# Mutating a minibinder against a DUF1805 domain-containing protein

The target was a DUF1805 domain-containing protein.

Target sequence: MVVYVSLSIIVVKLIKQEGKKFFGIKVDLGNAPLLIIKGESGYVMCGYLNINVAEKLGDIAAMVRGVKTIDEILDKEIYAVTSKAKELGIREGMKVHEILKLL

Starting binder: GEDELVEEIFRAIKKDKESREEGIEILADEVEEGEGEEEADEAIANFMLRMLQALLNSGLSDEEKRRLILKILNFFIDILRIVERRRSS

In silico complex, binder last:
Amino acid sequence: MVVYVSLSIIVVKLIKQEGKKFFGIKVDLGNAPLLIIKGESGYVMCGYLNINVAEKLGDIAAMVRGVKTIDEILDKEIYAVTSKAKELGIREGMKVHEILKLL
Amino acid sequence: GEDELVEEIFRAIKKDKESREEGIEILADEVEEGEGEEEADEAIANFMLRMLQALLNSGLSDEEKRRLILKILNFFIDILRIVERRRSS
């Protein structure tokens, strides 16, 4: 975690782990914030993004819940995954920091 | 200014593959100043912040905004890769 920049409704954070970089964002949209950690191949999300849409699009995606900050995502358990994420070994019950290298 | 650069790159992200690749090169050149890795990373994050702000200020629907957020994230991932590649060579 090296870089943090923000405006009142947008937070952008560059996350460094195991020699890889990831973007974390928090954006206030609609009635709930959208939180994403995005890597080169896939992402973890929290908010009102729909896992079924991610599945239909063929995304490598996983979902967490109950977070208010980007940092909280890293320690949360994944509760839903797309088929493509599962192919990489990402499964429900894993913590995000355990699978970040696969994104 | 920088606002004009942000708008041009935002438009390029939406347009086509060739425009997107040109935008990546332009922004990669802009964030490289001969400074260290931390300064480049901060510049990249600040550009992303400004592009997300421009998206939120647009008249686009919430659904279109959500779709473009992922495109913006992919764009800046590619910039990180190019900047890191240049720094390593």
């Amino acid at each position: 975690m090296v870089v943090y920049v923000s405006l009142s409704i947008i937070v952008v954070k560059l996350i460094k782990q195991e020699g890889k970089k990831f973007f974390g964002i928090k954006v206030d949209l609609g009635n709930a914030p959208l939180l994403i950690i995005k890597g080169e191949s896939g992402y973890v999300m929290c908010g009102y993004l729909n896992i079924n849409v991610a599945e239909k699009l063929g995304d490598i995606a996983a979902m967490v819940r109950g977070v208010k900050t980007i940092d909280e995502i890293l320690d949360k358990e994944i509760y839903a995954v797309t088929s493509k994420a599962k192919e990489l070994g990402i499964r429900e019950g894993m913590k995000v920091h355990e699978i970040l290298k696969l994104l | 200014g920088e606002d004009e650069l942000v708008e041009e790159i935002f438009r390029a992200i939406k347009k086509d593959k060739e425009s997107r690749e040109e935008g990546i090169e332009i922004l990669a050149d802009e964030v490289e100043e001969g400074e260290g890795e931390e300064e480049a990373d901060e510049a990249i994050a600040n550009f992303m912040l400004r592009m997300l702000q421009a998206l939120l200020n647009s008249g686009l629907s919430d659904e279109e905004k959500r779709r473009l957020i992922l495109k913006i994230l992919n764009f800046f991932i590619d910039i990180l890769r190019i900047v890191e590649r240049r720094r390593s060579s």

Every structure and outcome described here was computed rather than measured.

## 1. Q53E and D62L

The binder carrying Q53E and D62L ranked higher than the starting design and became the baseline. In helix 3, E53 kept the glutamine's contact with target L7 but lost target I10. In helix 4, D62 had only grazed target G30, whereas L62 packed against target L29. Pairing leucines plausibly helped by burying nonpolar surface, although neither mutation was tested alone.

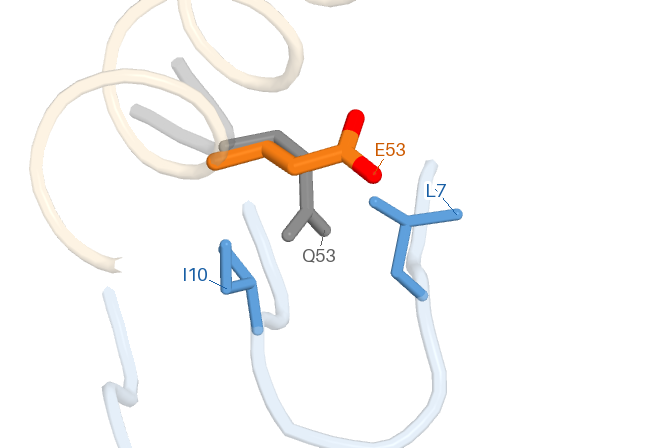
Q53E beside target L7 and I10, with the old side chain gray, the new one orange and target residues blue. In every panel, a dashed line is a polar contact in that particular model; the description keeps to bonds found in a majority of the models.

## 2. L49Q, L56A and I69L

With L49Q, L56A and I69L, the modelled interaction got weaker, and the baseline stood. In helix 3, polar Q49 retained target I10 and V12 but lost V5 and S6, while the small A56 met target L7 instead of I9, I10 and V27. In helix 4, L69 gave up the isoleucine's contact with target L34. The binder also shifted on the target, perhaps because it had less hydrophobic surface to hold it in place.

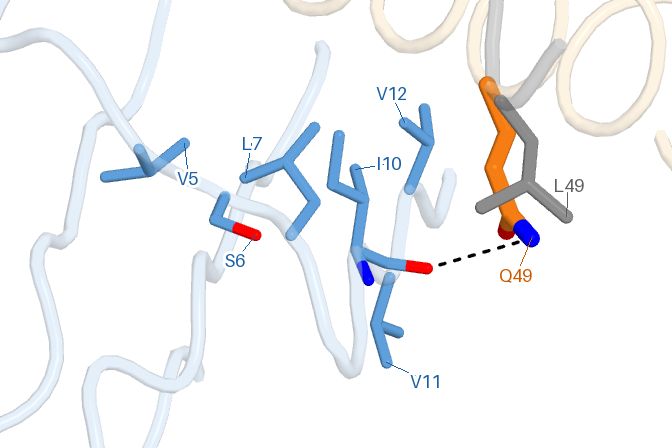
L49Q with target V5, S6, L7, I10 and V12.

## 3. E37R, L49M and I77L

The mutant combining E37R, L49M and I77L ranked far lower. Reversing the charge at helix 3 position 37 removed a salt bridge to target K21. M49 exchanged target V5 for Y4, and L77, in helix 4, exchanged target E40 for F22. Binder N74 also lost its hydrogen bond to target K38. The missing polar interactions offered a likely explanation, though the altered packing may have contributed.

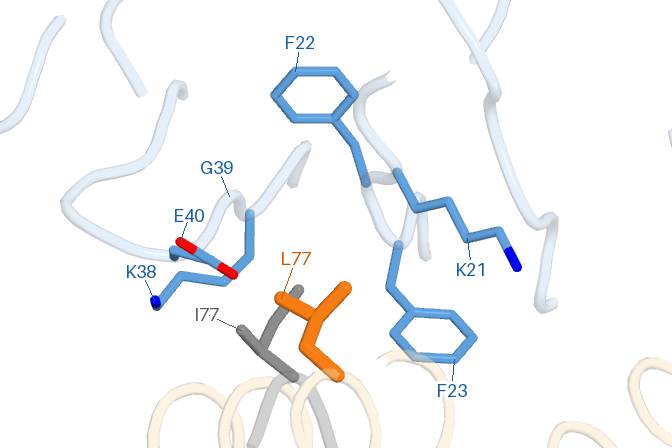
I77L among target F22, F23, K38, G39 and E40.

## 4. L49Q, R50M and F76L

L49Q, R50M and F76L together were expected to give a much weaker binder. Q49 only brushed target I10 and V12, where leucine had sat snugly. In helix 4, replacing the F76 ring removed its contact with target F23. Position 50 had no lasting partner before or after. The loss therefore seemed to come from poorer coverage of the target's hydrophobic strands.

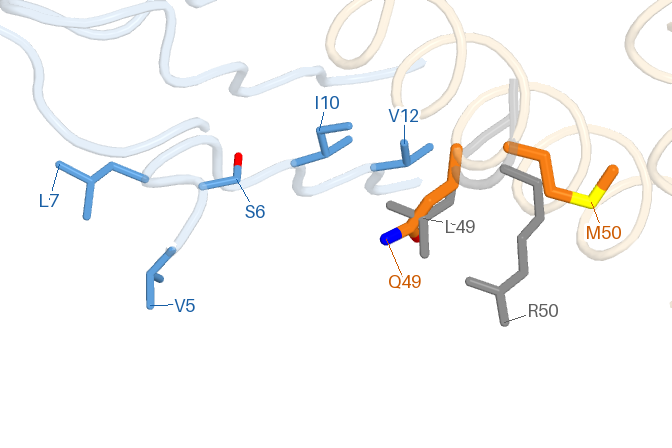
L49Q and R50M, shown with target V5, S6, L7, I10 and V12.

## 5. I77R

The single mutation I77R strengthened the modelled interaction and joined the baseline. Arginine preserved the isoleucine's packing against target F23, K38, G39 and E40, and added hydrogen bonds to the backbone of target K21 and G39. Its long aliphatic stem and hydrogen-donating tip apparently suited a site where nonpolar surface adjoined accessible backbone. Elsewhere, binder L52 gained target I25, while binder R81 stopped packing against target E40.

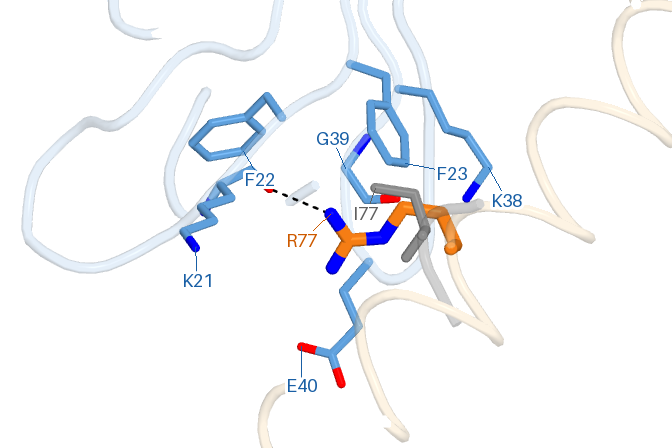
I77R among target K21, F23, K38, G39 and E40.

## 6. I44L, M48L and R66L

Introducing I44L, M48L and R66L sent the design far lower in the ranking. In helix 3, L44 still met target F23, and L48 kept target V12 and F23 while adding I25. In helix 4, L66 lay against target Y48 and L49 but could not reproduce the arginine's hydrogen bond to the Y48 backbone. Binder R77 also lost target F23. These modest changes did not readily explain so large a drop.

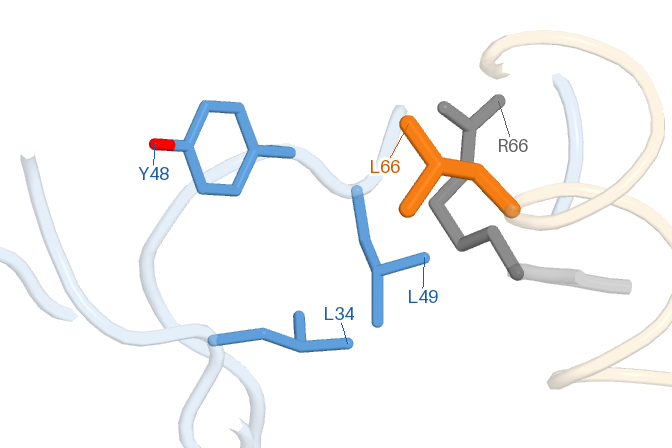
R66L with target L34, Y48 and L49.

## 7. L52Y, L62M and R77N

The modelled interaction became much weaker with L52Y, L62M and R77N. Y52, in helix 3, kept target I10 and I25, but M62 scarcely reached target L29. N77 engaged only target K38, through packing and a hydrogen bond. Asparagine was probably too short to span the site as arginine had, although its effect could not be separated from the other mutations.

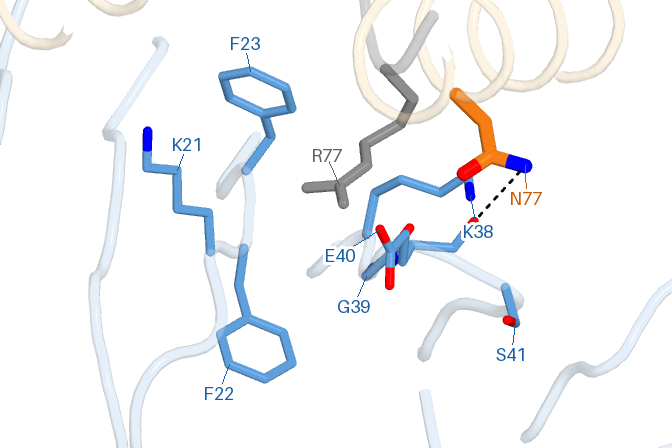
R77N with target K21, F23, K38 and G39.

## 8. D41S and I69N

D41S with I69N ranked far lower, and the binder could not be placed reliably on the target. In the baseline, D41 in helix 3 had formed salt bridges with target K16 and K21, and I69 had rested against target L34. Removing the charge from one site and making the other polar may each have been costly.

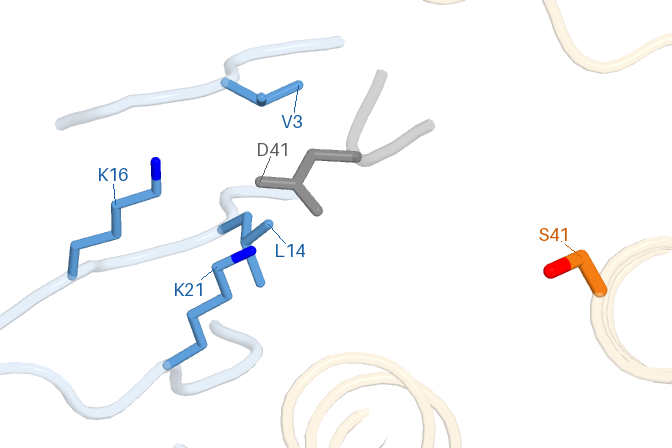
D41S, overlaid on the baseline pose, with target V3, L14, K16 and K21.

## 9. E37D, R66L and L70M

E37D, R66L and L70M left the ranking about the same and were not kept. The shorter D37 lost the salt bridges to target K16 and K21. L66 again traded the hydrogen bond to target Y48 for packing against target L49, and M70, in helix 4, stayed on target Y43. Either the lost interactions were dispensable, or new packing, including binder N46 against target V5, offset them.

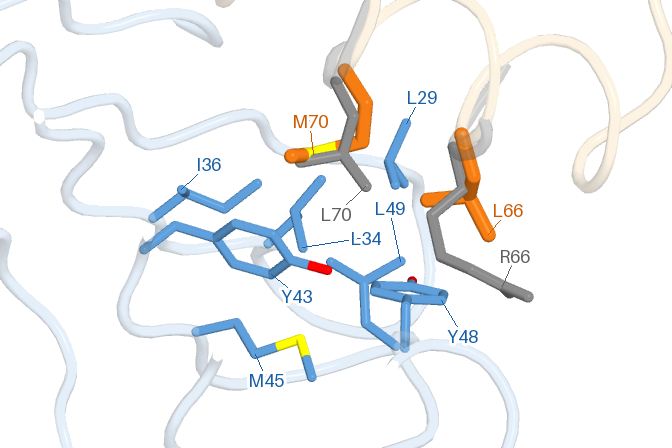
R66L and L70M with target Y43, Y48 and L49.

## 10. A45V

On its own, A45V made no appreciable difference to the modelled interaction, so the baseline kept alanine. This helix 3 residue had lain just within reach of target V3, V5 and V12. The larger valine packed against target V12, but that was evidently too little to change the ranking.

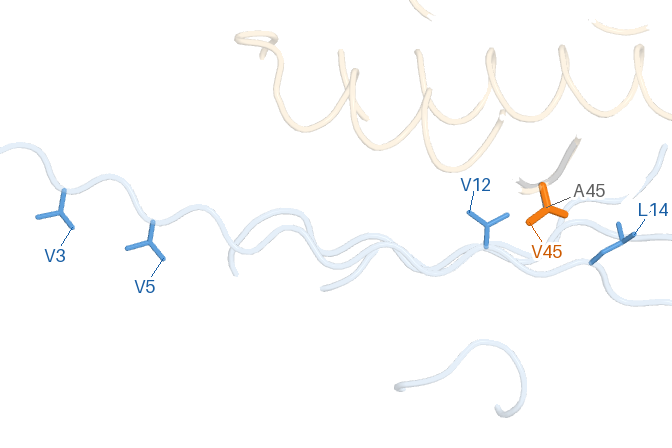
A45V facing target V3, V5, V12 and L14.

## 11. R77Q

The R77Q mutant was expected to bind about as well as the baseline, which was retained. Glutamine hydrogen-bonded to the backbone of target K21 and K38, rather than K21 and G39, and still lay against target F23, G39 and E40. Since a neutral residue could stand in for arginine, reaching the backbone probably mattered more here than positive charge.

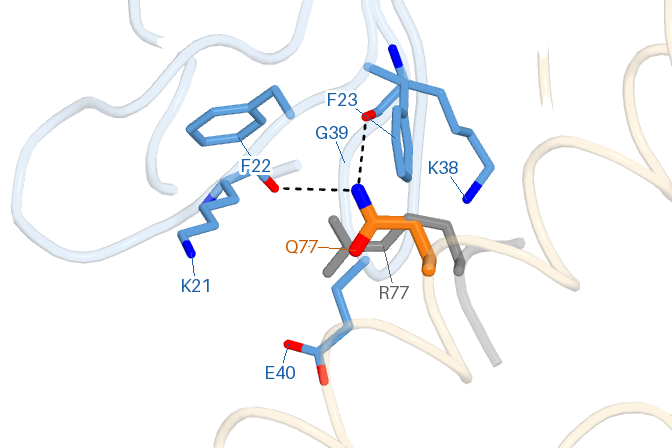
R77Q among target K21, F23, K38, G39 and E40.

## 12. L56Y

L56Y ranked roughly level with the baseline and was not adopted. Tyrosine kept target I9 but lost I10 and V27, and binder R77 lost its packing against target K38 and its hydrogen bond to target G39. The contacts did not reveal why these losses were tolerated.

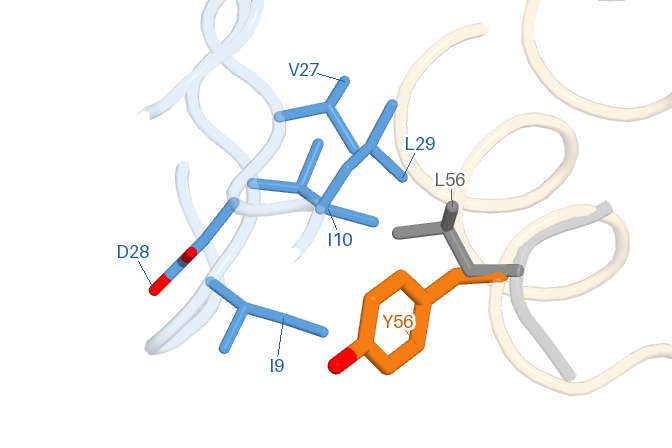
L56Y near target I9, I10 and V27.

## 13. E37Q, D41K and R77K

A much weaker binder was expected from E37Q, D41K and R77K, and no dependable binding geometry emerged. Binder E37 and D41 had both paired with target K16 and K21. Neutralizing one acid and turning the other into lysine plausibly replaced attraction with repulsion. Whether K77 could maintain the arginine's backbone hydrogen bonds remained unknown.

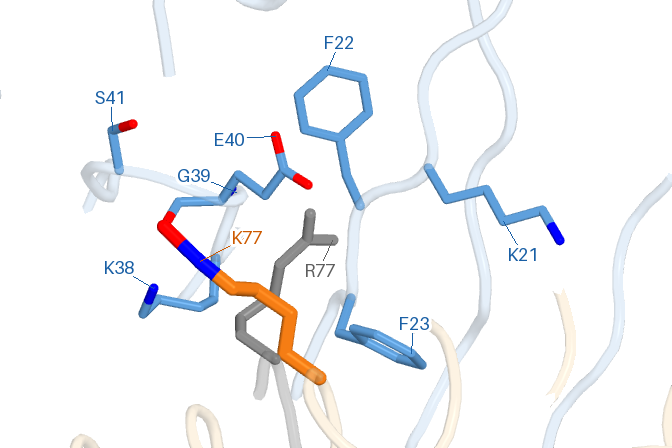
R77K with target K21, F23, K38, G39 and E40.

## 14. E37R, L52M and R77I

Combining E37R, L52M and R77I greatly weakened the modelled interaction. R37 lost the salt bridges to target K16 and K21, while M52 preserved contact with target I10 and I25. The restored I77 packed against target F22, F23, G39 and E40, but its side chain could donate no hydrogen bonds. Given mutant 5, that reversion probably accounted for part of the loss, and a positive charge near the target lysines may have added to it.

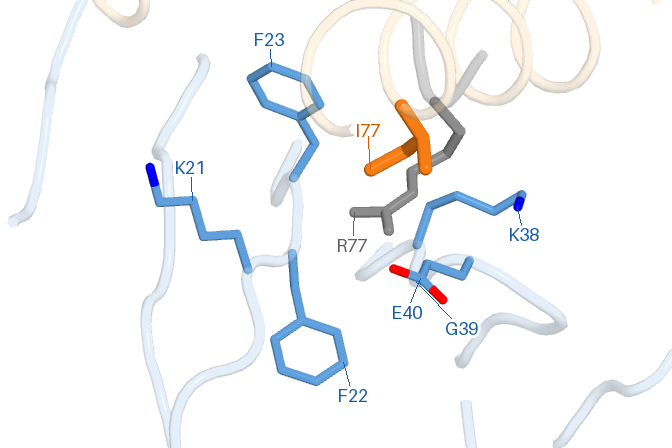
R77I among target F22, F23, G39 and E40.

## 15. I44Q, M48A and L49M

The helix 3 mutations I44Q, M48A and L49M ranked far lower and yielded no trustworthy model of the complex. Previously, binder I44 and M48 had both covered target F23, and binder L49 had spanned target V5, S6, L7, I10 and V12. A polar residue at 44 and a much smaller one at 48 likely eroded this hydrophobic face.

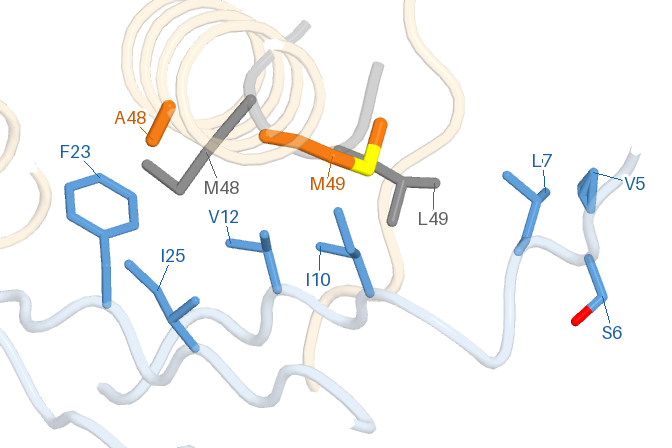
L49M and M48A with target V5, I10, V12 and F23.

## 16. M48I and L80Q

With M48I and L80Q, the design was expected to be a weaker binder. Both positions kept their partners: target V12 and F23 for I48, and target K21 and F23 for Q80 in helix 4. Nearby, binder R77 and E84 lost packing against target K38 and K21, respectively. Isoleucine's branching near the backbone or glutamine's polarity may have fitted less well, but the contacts did not settle the cause.

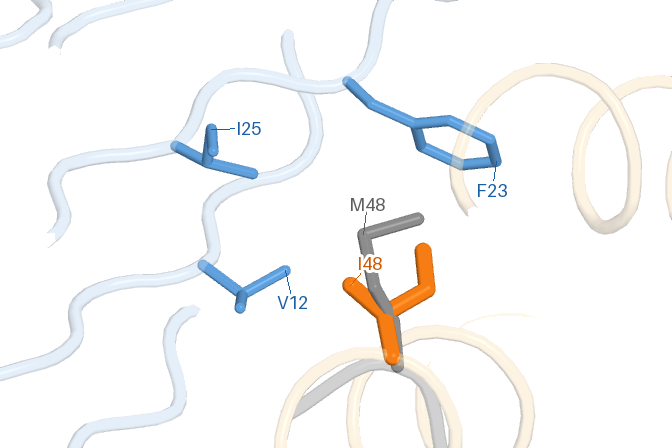
M48I beside target V12, F23 and I25.

## 17. I9L, A45V and M48L

The mutant with I9L, A45V and M48L ranked higher and became the new baseline. V45 packed against target V3, V5 and V12, which alanine had only skimmed, and L48 kept target V12 and F23. Binder position 9, in helix 1, had no stable target contact in either form. Because A45V alone had been neutral and M48L had appeared in a much lower-ranked mutant, the gain may have depended on the combination.

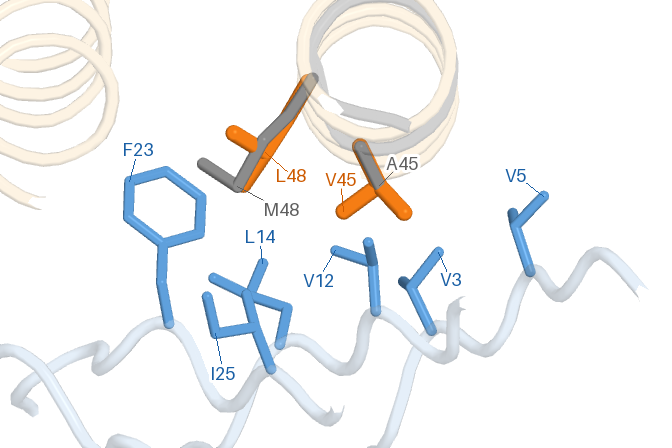
M48L and A45V with target V3, V5, V12 and F23.

## 18. F76M

F76M weakened the modelled interaction and was discarded. Methionine still touched target F23, as phenylalanine had, so the difference probably lay in the quality of the contact. A rigid aromatic ring can offer another ring a broader surface than a flexible chain does, a reading consistent with leucine's loss of this contact in mutant 4.

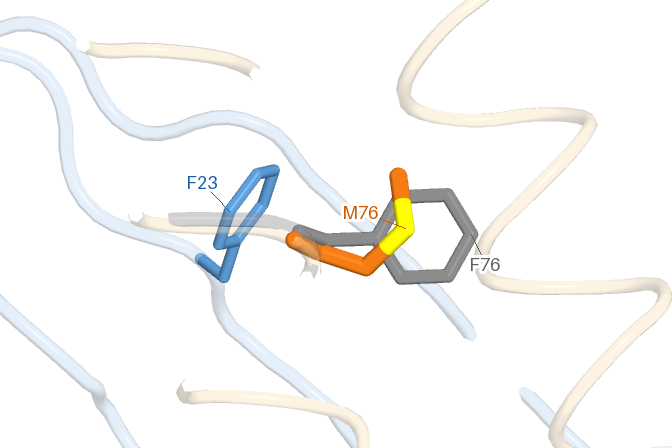
F76M beside target F23.

## 19. D41S, R66N and L70F

D41S, R66N and L70F ranked far lower, leaving the binder's placement uncertain. Serine removed the charge that had paired with target K16 and K21, asparagine shortened a side chain that had lain against target Y48 and L49, and phenylalanine added bulk beside target Y43. Every mutant lacking binder D41 had lost its well-defined placement, which suggested an anchoring role, although D41 was never mutated alone.

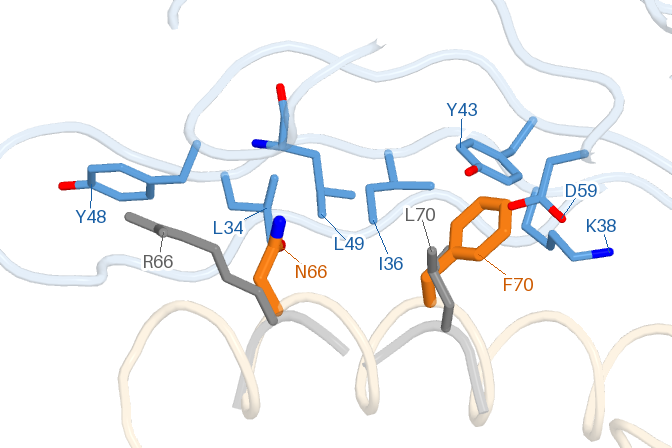
L70F and R66N, overlaid on the baseline pose, with target Y43, Y48 and L49.

## The resulting design and the target's preferences

The best design was mutant 17, which carried I9L, A45V, M48L, Q53E, D62L and I77R. It ranked far higher than the starting binder, and its interface was predicted with confidence.

Final binder: GEDELVEELFRAIKKDKESREEGIEILADEVEEGEGEEEADEAIVNFLLRMLEALLNSGLSLEEKRRLILKILNFFRDILRIVERRRSS

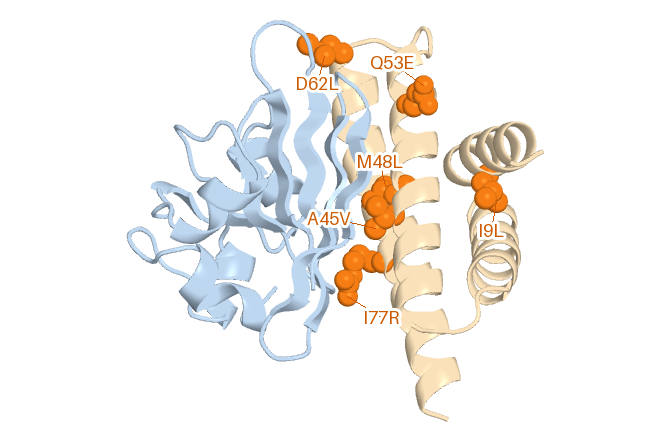
The final complex, with the target pale blue, the binder pale orange and side chains that differ from the start as orange spheres.

The predictions favored a continuous hydrophobic face on binder helices 3 and 4. Binder V45, L48, L49 and L52 covered the target strands around V5, I10, V12 and I25, while binder I44, F76 and L80 gathered around target F23. Position 76 did best with its aromatic ring, and binder L62 extended the face to target L29.

Around that face, the predictions favored acidic residues opposite target K16 and K21, especially binder D41, and a long hydrogen-bond donor at 77, either arginine or glutamine, that could reach the target backbone. They disfavored positive charge at 37 or 41, a short or purely nonpolar residue at 77, and polar or undersized replacements at 44, 48 and 49, although most of these warnings rested on mutations made in combination.